Designing a nanobody against a DUF5666 protein

The target is a DUF5666 domain-containing protein from Sphingomonadaceae.

Target sequence: MKFKTLSIALALIATPALAHGDDKPRHGGQVVEVGETVFELVRAPAGVSLYVMEDGDEVPAAGMMGKLFVTTGAQRSEIVLTPAAKNQFVAKGAKIAVGSKVGVLLIDRKTQARQTATFAVK

Starting nanobody, numbered sequentially along the chain: QVQLVESGGGLAKPGGSLRLSCVATGTISYIRVMGWYRQAPGKDRELVAEIFNKDQGVYADSVKGRFTISRDDAKNAVYLQMSDLKSEDTAVYYCNILIFIVGGPGAQMYIYWGQGTRVTVSS

Structure prediction before any mutation:
Amino acid sequence: MKFKTLSIALALIATPALAHGDDKPRHGGQVVEVGETVFELVRAPAGVSLYVMEDGDEVPAAGMMGKLFVTTGAQRSEIVLTPAAKNQFVAKGAKIAVGSKVGVLLIDRKTQARQTATFAVK
Amino acid sequence: QVQLVESGGGLAKPGGSLRLSCVATGTISYIRVMGWYRQAPGKDRELVAEIFNKDQGVYADSVKGRFTISRDDAKNAVYLQMSDLKSEDTAVYYCNILIFIVGGPGAQMYIYWGQGTRVTVSS
Repeated sequence: MKFKTLSIALALIATPALAHGDDKPRHGGQVVEVGETVFELVRAPAGVSLYVMEDGDEVPAAGMMGKLFVTTGAQRSEIVLTPAAKNQFVAKGAKIAVGSKVGVLLIDRKTQARQTATFAVK
Repeated sequence: QVQLVESGGGLAKPGGSLRLSCVATGTISYIRVMGWYRQAPGKDRELVAEIFNKDQGVYADSVKGRFTISRDDAKNAVYLQMSDLKSEDTAVYYCNILIFIVGGPGAQMYIYWGQGTRVTVSS
């Protein structure tokens, strides 16, 4: 019978960060947190999506405007985001290469509040 | 450094039209949003319209259907076509731009305001 001696003791080390360090992507993308707002950028063959959460709740995309500013090496481009269902913004057919820097600008049409975030695409 | 030069304000009668222009000059790159705000006497400054790109504008409810915002990126200019003017449109109109630079070690955001152009609508 093997003793699991374990080593368990190891568990001690543990944990400091683990519990809280990372938000796992909800949609298979890359996550950036700014204050209470969580942005998730998803790159897929059909295009690019951005999902927005605030304090654990989905932020409705309807009623907001959005744009991505992409820098890839020396090249710069802009991608207009269209509100889709729930908390999703989409840009059909858009492509963003690994290594790009992406700036997010969202504007709430009702309050005029502006939100920004930055991704370094991996 | 960026400077905003506004023009096109003046006196109009109710039902009339005016076209405001704002040109950004100086060391300019990465203008992401251009817009117009206004401030009537005794009131807070309020958004009138702003535009992300040539086809995506946002308007205050009080001006929808009467005002049209447009931008010319080659000239770094933003325009406000004001039609069916009302006395409630009397205000100082301010141009606003947002510059948002992405790259290098981090993002940089700058907001610039014009000095204003007066619009007076009176019988």

All structures here, and all verdicts on whether an edit strengthens, weakens or maintains binding, are computed rather than measured.

Trial 1. Is the nanobody with F52→L and G104→R a predicted upgrade over the starting design?

Prediction: No, it's a large downgrade. In the starting binder, F52 in CDR2 lies against target M65, G66, K67, L105 and I107, while G104 in CDR3 grazes target K101. The variant cannot be placed reliably. An arginine near that lysine might be repelled, but neither edit is tested alone. The starting design remains the incumbent.

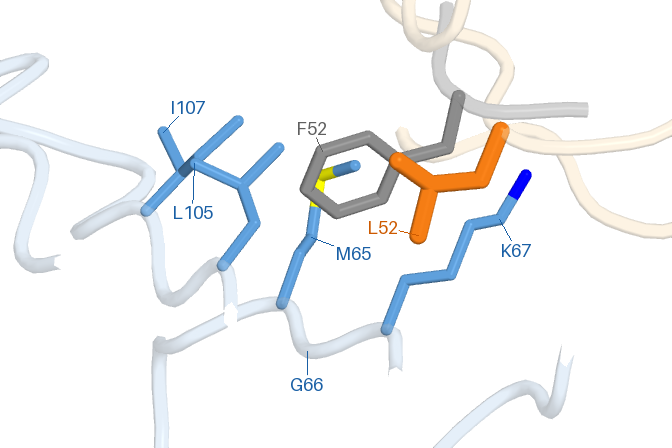
Binder F52→L beside target M65, G66, K67, L105 and I107, with the old side chain gray, the new one orange and the target's residues blue. In every panel, a dashed line is a polar contact in that particular model; only those that persist from model to model count as bonds in the text.

Trial 2. If a variant with R32→T, F52→L and L98→E were built, would it be expected to beat the incumbent?

Prediction: Most likely, yes. In CDR1, T32 gives up arginine's salt bridge to target E78 but meets target F69 and L105. L52 loses target L105 and I107 while keeping the backbone hydrogen bond to K67. In CDR3, E98 turns simple contact with target R114 into a salt bridge. That charge pairing plausibly helps, though the credit cannot be divided. All three edits carry forward.

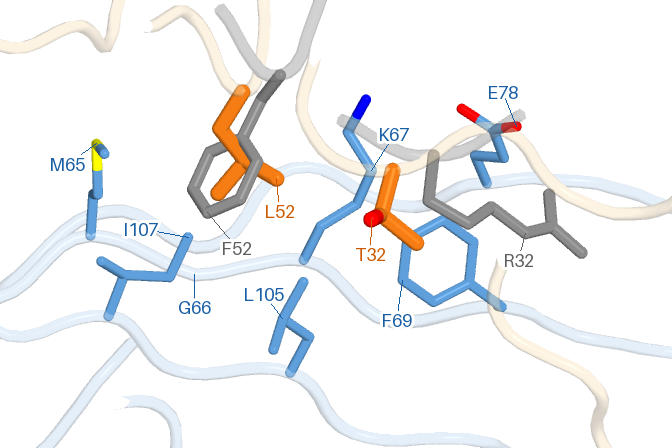
Binder F52→L and R32→T with target M65, K67, F69, E78 and L105.

Trial 3. If I introduce Q56→Y, does modelled binding go down?

Prediction: Yes, it drops. Q56 in CDR2 touches target M65 and hydrogen-bonds to the backbone of target L81. Tyrosine keeps M65 and reaches target I107 and R109, but loses that bond. The binder shifts, shedding contacts with target G66, V80 and Q112, so the ring seems to cost more than it adds. Q56 stays.

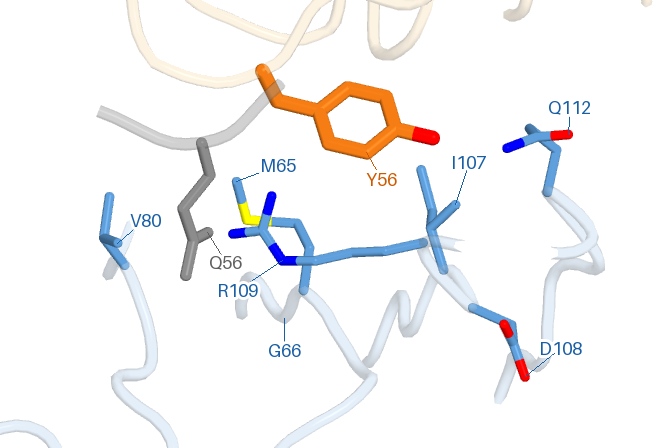
Binder Q56→Y near target M65, I107 and R109.

Trial 4. Is predicted binding lost with Y30→N and E98→D?

Prediction: Yes, it declines. Y30 in CDR1 rests against target F69, R76 and E78 and hydrogen-bonds to target T71 and the V70 backbone. In a shifted pose, the smaller N30 keeps only F69. D98 still pairs with target R114, which makes the missing ring the likelier cause, though the shorter acid may contribute. Neither edit is kept.

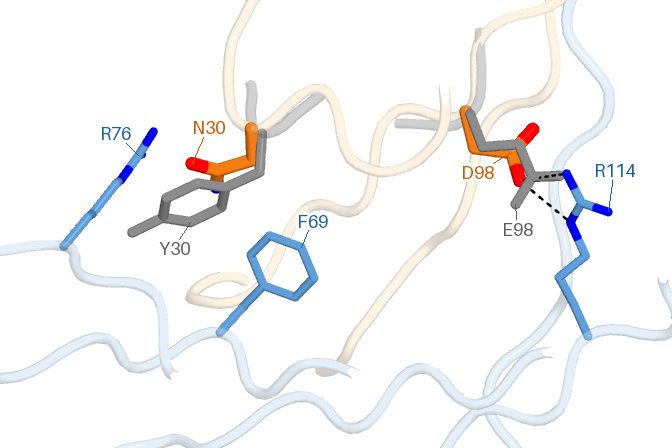
Binder Y30→N and E98→D with target F69, R76 and R114, the old binder overlaid on the new pose.

Trial 5. Is S29→N an upgrade over the incumbent for computed binding?

Prediction: No, it's a sideways move. S29 in CDR1 only brushes target R76, whereas asparagine hydrogen-bonds to it. The new bond may merely replace one with water. S29 stays.

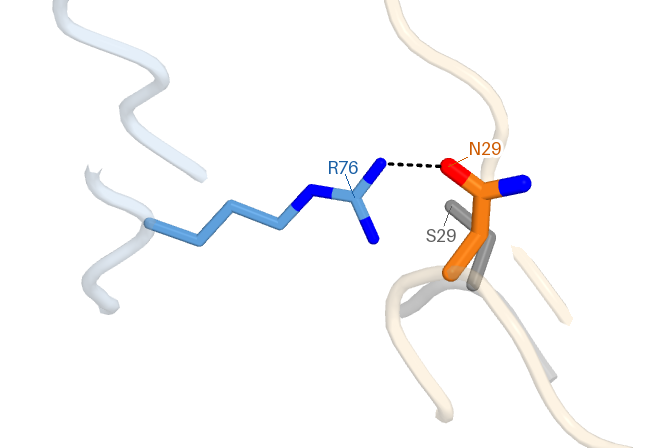
Binder S29→N beside target R76.

Trial 6. Would a variant with Y30→A and L52→F be expected to outdo the incumbent?

Prediction: Probably not; it would fall short. A30 loses tyrosine's hydrogen bonds and scarcely reaches target E78. F52 regains target L105 and I107, while binder Q56 loses its bond to target L81. Removing the Y30 ring is again a plausible cost, and both edits are dropped.

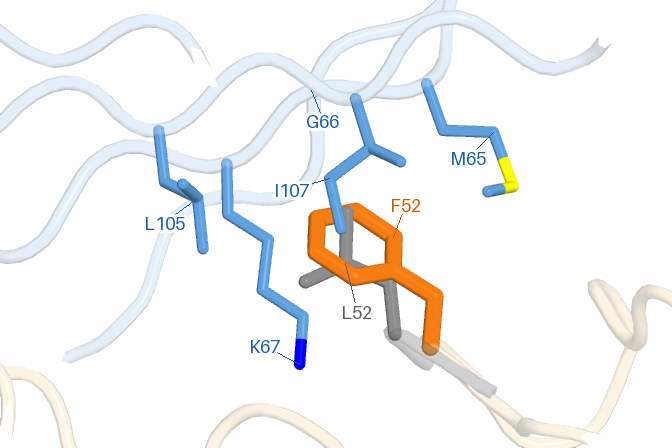
Binder L52→F with target M65, G66, K67, L105 and I107.

Trial 7. If I make V33→A and V102→I in the binder, does predicted binding fall?

Prediction: Yes, steeply. Binder V33 in CDR1 lightly touches target L105, I107 and R114, and binder V102 in CDR3 sits against target K101 and G103. No dependable pose emerges for the variant, so contacts cannot show whether shrinking one valine or enlarging the other is responsible. Both valines stay.

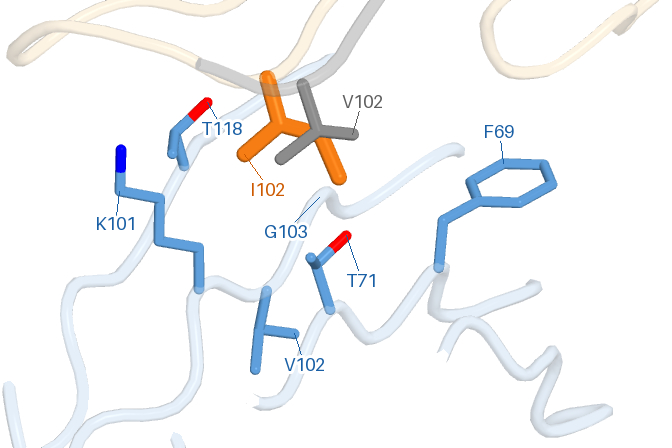
Binder V102→I near target F69, T71, K101 and G103.

Trial 8. Is modelled binding lost with S29→Y and E98→L?

Prediction: Yes, it declines. Y29, like serine, hardly meets target R76. L98 still touches target R114 but cannot pair with its charge, and as the pose shifts, binder Y30 loses its bonds to target V70 and T71. This suggests that the acid at 98 matters, without isolating it. The incumbent stands.

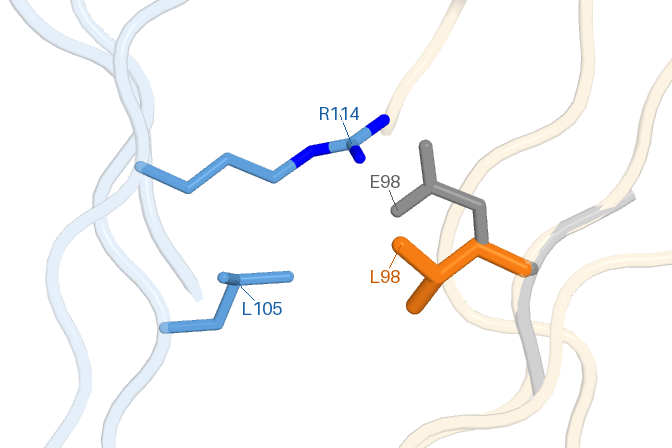
Binder E98→L with target L105 and R114, the old binder overlaid on the new pose.

Trial 9. Are L52→I, F100→V and A107→V together a predicted upgrade?

Prediction: No, they're a large downgrade. I52 keeps leucine's contacts, and V107 in CDR3 adds target G103 to its contact with T116. But F100, also in CDR3, spans target F69, G103, V104 and T116, where valine reaches only F69. Binder Y30 also loses its bond to target T71. Valine probably covers too little of these strands. None of the edits is kept.

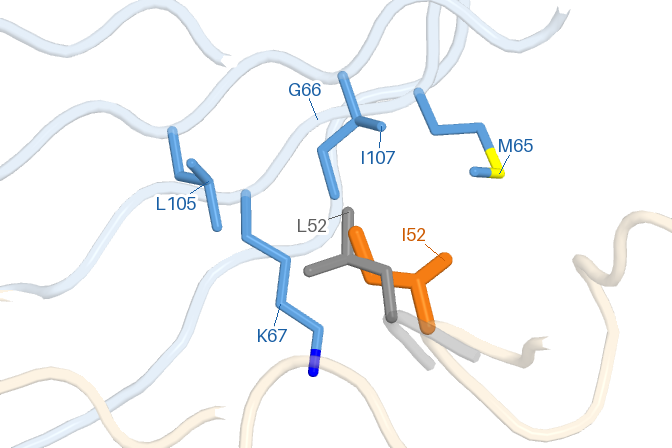
Binder L52→I beside target M65, G66 and K67.

Trial 10. Assuming a variant with G57→A and F100→Y were built, would it be expected to beat the incumbent?

Prediction: Most likely, yes, and by a wide margin. A57 in CDR2 keeps the backbone hydrogen bond to target R109. Y100 retains target F69 and trades G103, V104 and T116 for L105. In the shifted pose, binder T32 hydrogen-bonds to target K67 and E78, while binder Y30 leaves target F69, V70 and T71 for S77. The added hydroxyl may favor this new seating, and alanine may stiffen its loop. Both edits carry forward.

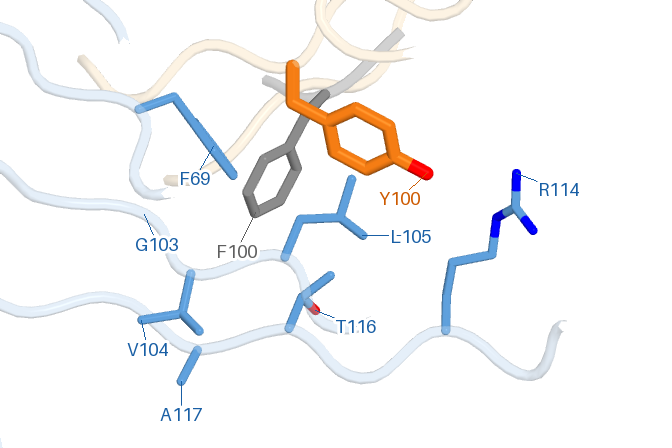
Binder F100→Y among target F69, G103, V104, L105 and T116.

Trial 11. If I introduce S29→V and L52→G, does computed binding go down?

Prediction: Yes, it drops sharply. S29 has only a glancing contact with target R76, but L52 nestles against target M65, G66 and K67. The variant has no trustworthy placement. Glycine may both remove that packing and loosen the backbone that bonds to K67. The incumbent is unchanged.

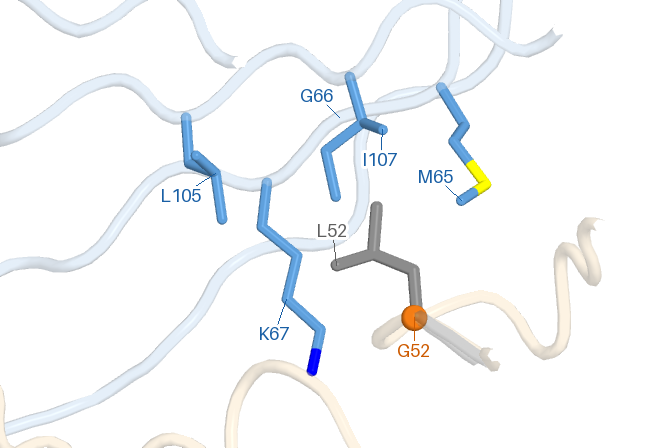
Binder L52→G with target M65, G66 and K67, the variant overlaid on the earlier pose.

Trial 12. Is predicted binding lost with V58→N?

Prediction: No, it's gained. N58 in CDR2 keeps valine's contacts with target M65 and R109 and lets go of Q112. Binder E50 now touches target M65, and binder Y100 reaches target T116. An amide may suit the charged neighborhood of R109, although no new hydrogen bond appears to explain the gain. N58 carries forward.

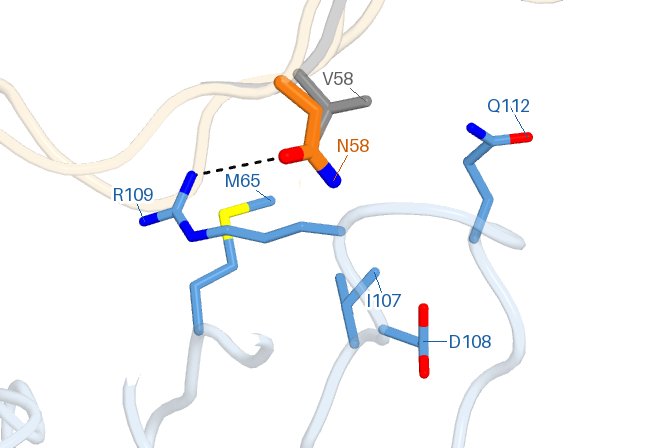
Binder V58→N near target M65, R109 and Q112.

Trial 13. Is Y100→F an upgrade over the incumbent for modelled binding?

Prediction: No, it's a large downgrade. Phenylalanine keeps target F69, L105 and T116 and even adds G103 and V104, but binder T32 loses its hydrogen bonds to target K67 and E78. This edit isolates the hydroxyl, which seems to support those bonds indirectly. Y100 stays.

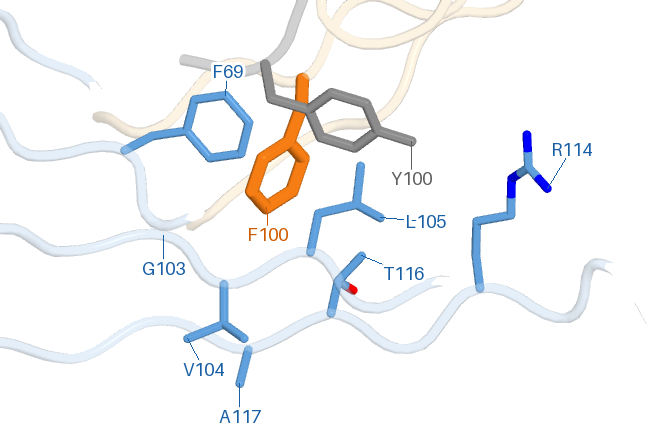
Binder Y100→F among target F69, G103, V104, L105 and T116.

Trial 14. Would an N53→S variant be expected to bind better than the incumbent?

Prediction: Probably not; they'd be even. Either small polar residue at this CDR2 position touches target V80, and a new bond from binder Q56 to the backbone of target G66 brings no clear benefit. N53 stays.

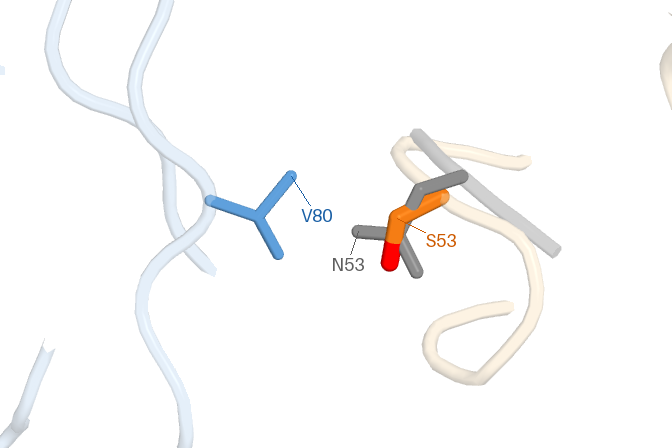
Binder N53→S beside target V80.

Trial 15. If I combine I31→W, L52→F and Y100→N, does predicted binding fall?

Prediction: Yes, a long way. I31 in CDR1 only skims target K67 and E78, L52 lies along target M65 to K67, and Y100 covers target F69, L105 and T116. The variant's position is too uncertain to read contacts from. Losing the ring at 100 is a reasonable suspect, as is tryptophan's bulk. All three edits are discarded.

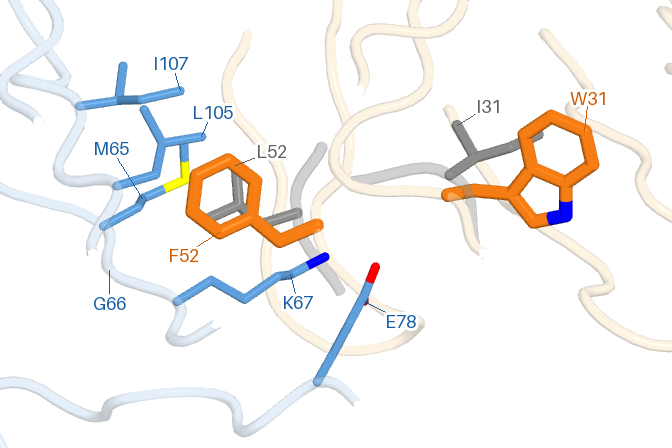
Binder L52→F and I31→W with target M65, K67, E78, L105 and I107.

Trial 16. Is computed binding lost with A57→M and E98→D?

Prediction: Yes, it declines greatly. M57 keeps the backbone bond to target R109, and D98 keeps the salt bridge to target R114. Elsewhere, although binder Y30 gains contacts, binder E50 loses its own bridge to R114 and binder T32 parts from target E78. The harm thus appears indirect and could come from either edit. Neither is kept.

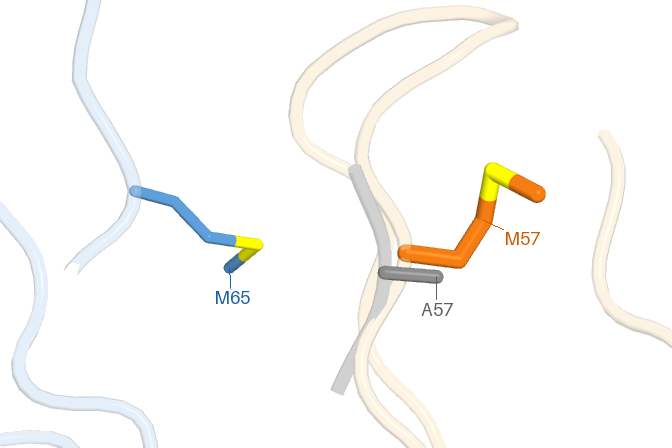
Binder A57→M beside target M65.

The best design overall comes from trial 12. It carries R32→T, F52→L, G57→A, V58→N, L98→E and F100→Y, has a confidently modelled interface, and is predicted to bind far better than the start.

Final sequence: QVQLVESGGGLAKPGGSLRLSCVATGTISYITVMGWYRQAPGKDRELVAEILNKDQANYADSVKGRFTISRDDAKNAVYLQMSDLKSEDTAVYYCNIEIYIVGGPGAQMYIYWGQGTRVTVSS

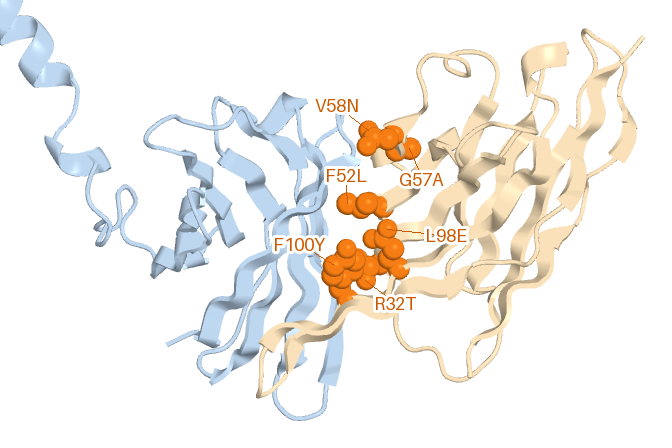
The final complex, with the target pale blue, the binder pale orange and the side chains that differ from the start as orange spheres.

The predictions favor a binder that covers the target's strands while preserving polar anchors. The clearest preference is for tyrosine over phenylalanine at binder position 100, against target F69, L105 and T116, accompanied by binder T32 bonding to target K67 and E78. They also favor glutamates at binder 50 and 98 for target R114, leucine at 52 along target M65 to K67, a small residue at 57, and the amides Q56 and N58 near target M65. Binder Y30 supplies a ring beside target R76 to E78, and binder V102 a compact hydrophobic contact near target F69 and K101. Of these preferences, only those at 56, 58 and 100 rest on single edits.

Binder positions 29 and 53 tolerate small polar swaps. The predictions discourage tyrosine at 56 and, less certainly because the edits came in groups, shrinking residues 30, 52 or 100 and shortening or neutralizing E98. Extra contacts are a poor trade in these models when established hydrogen bonds or salt bridges are lost without a compensating anchor.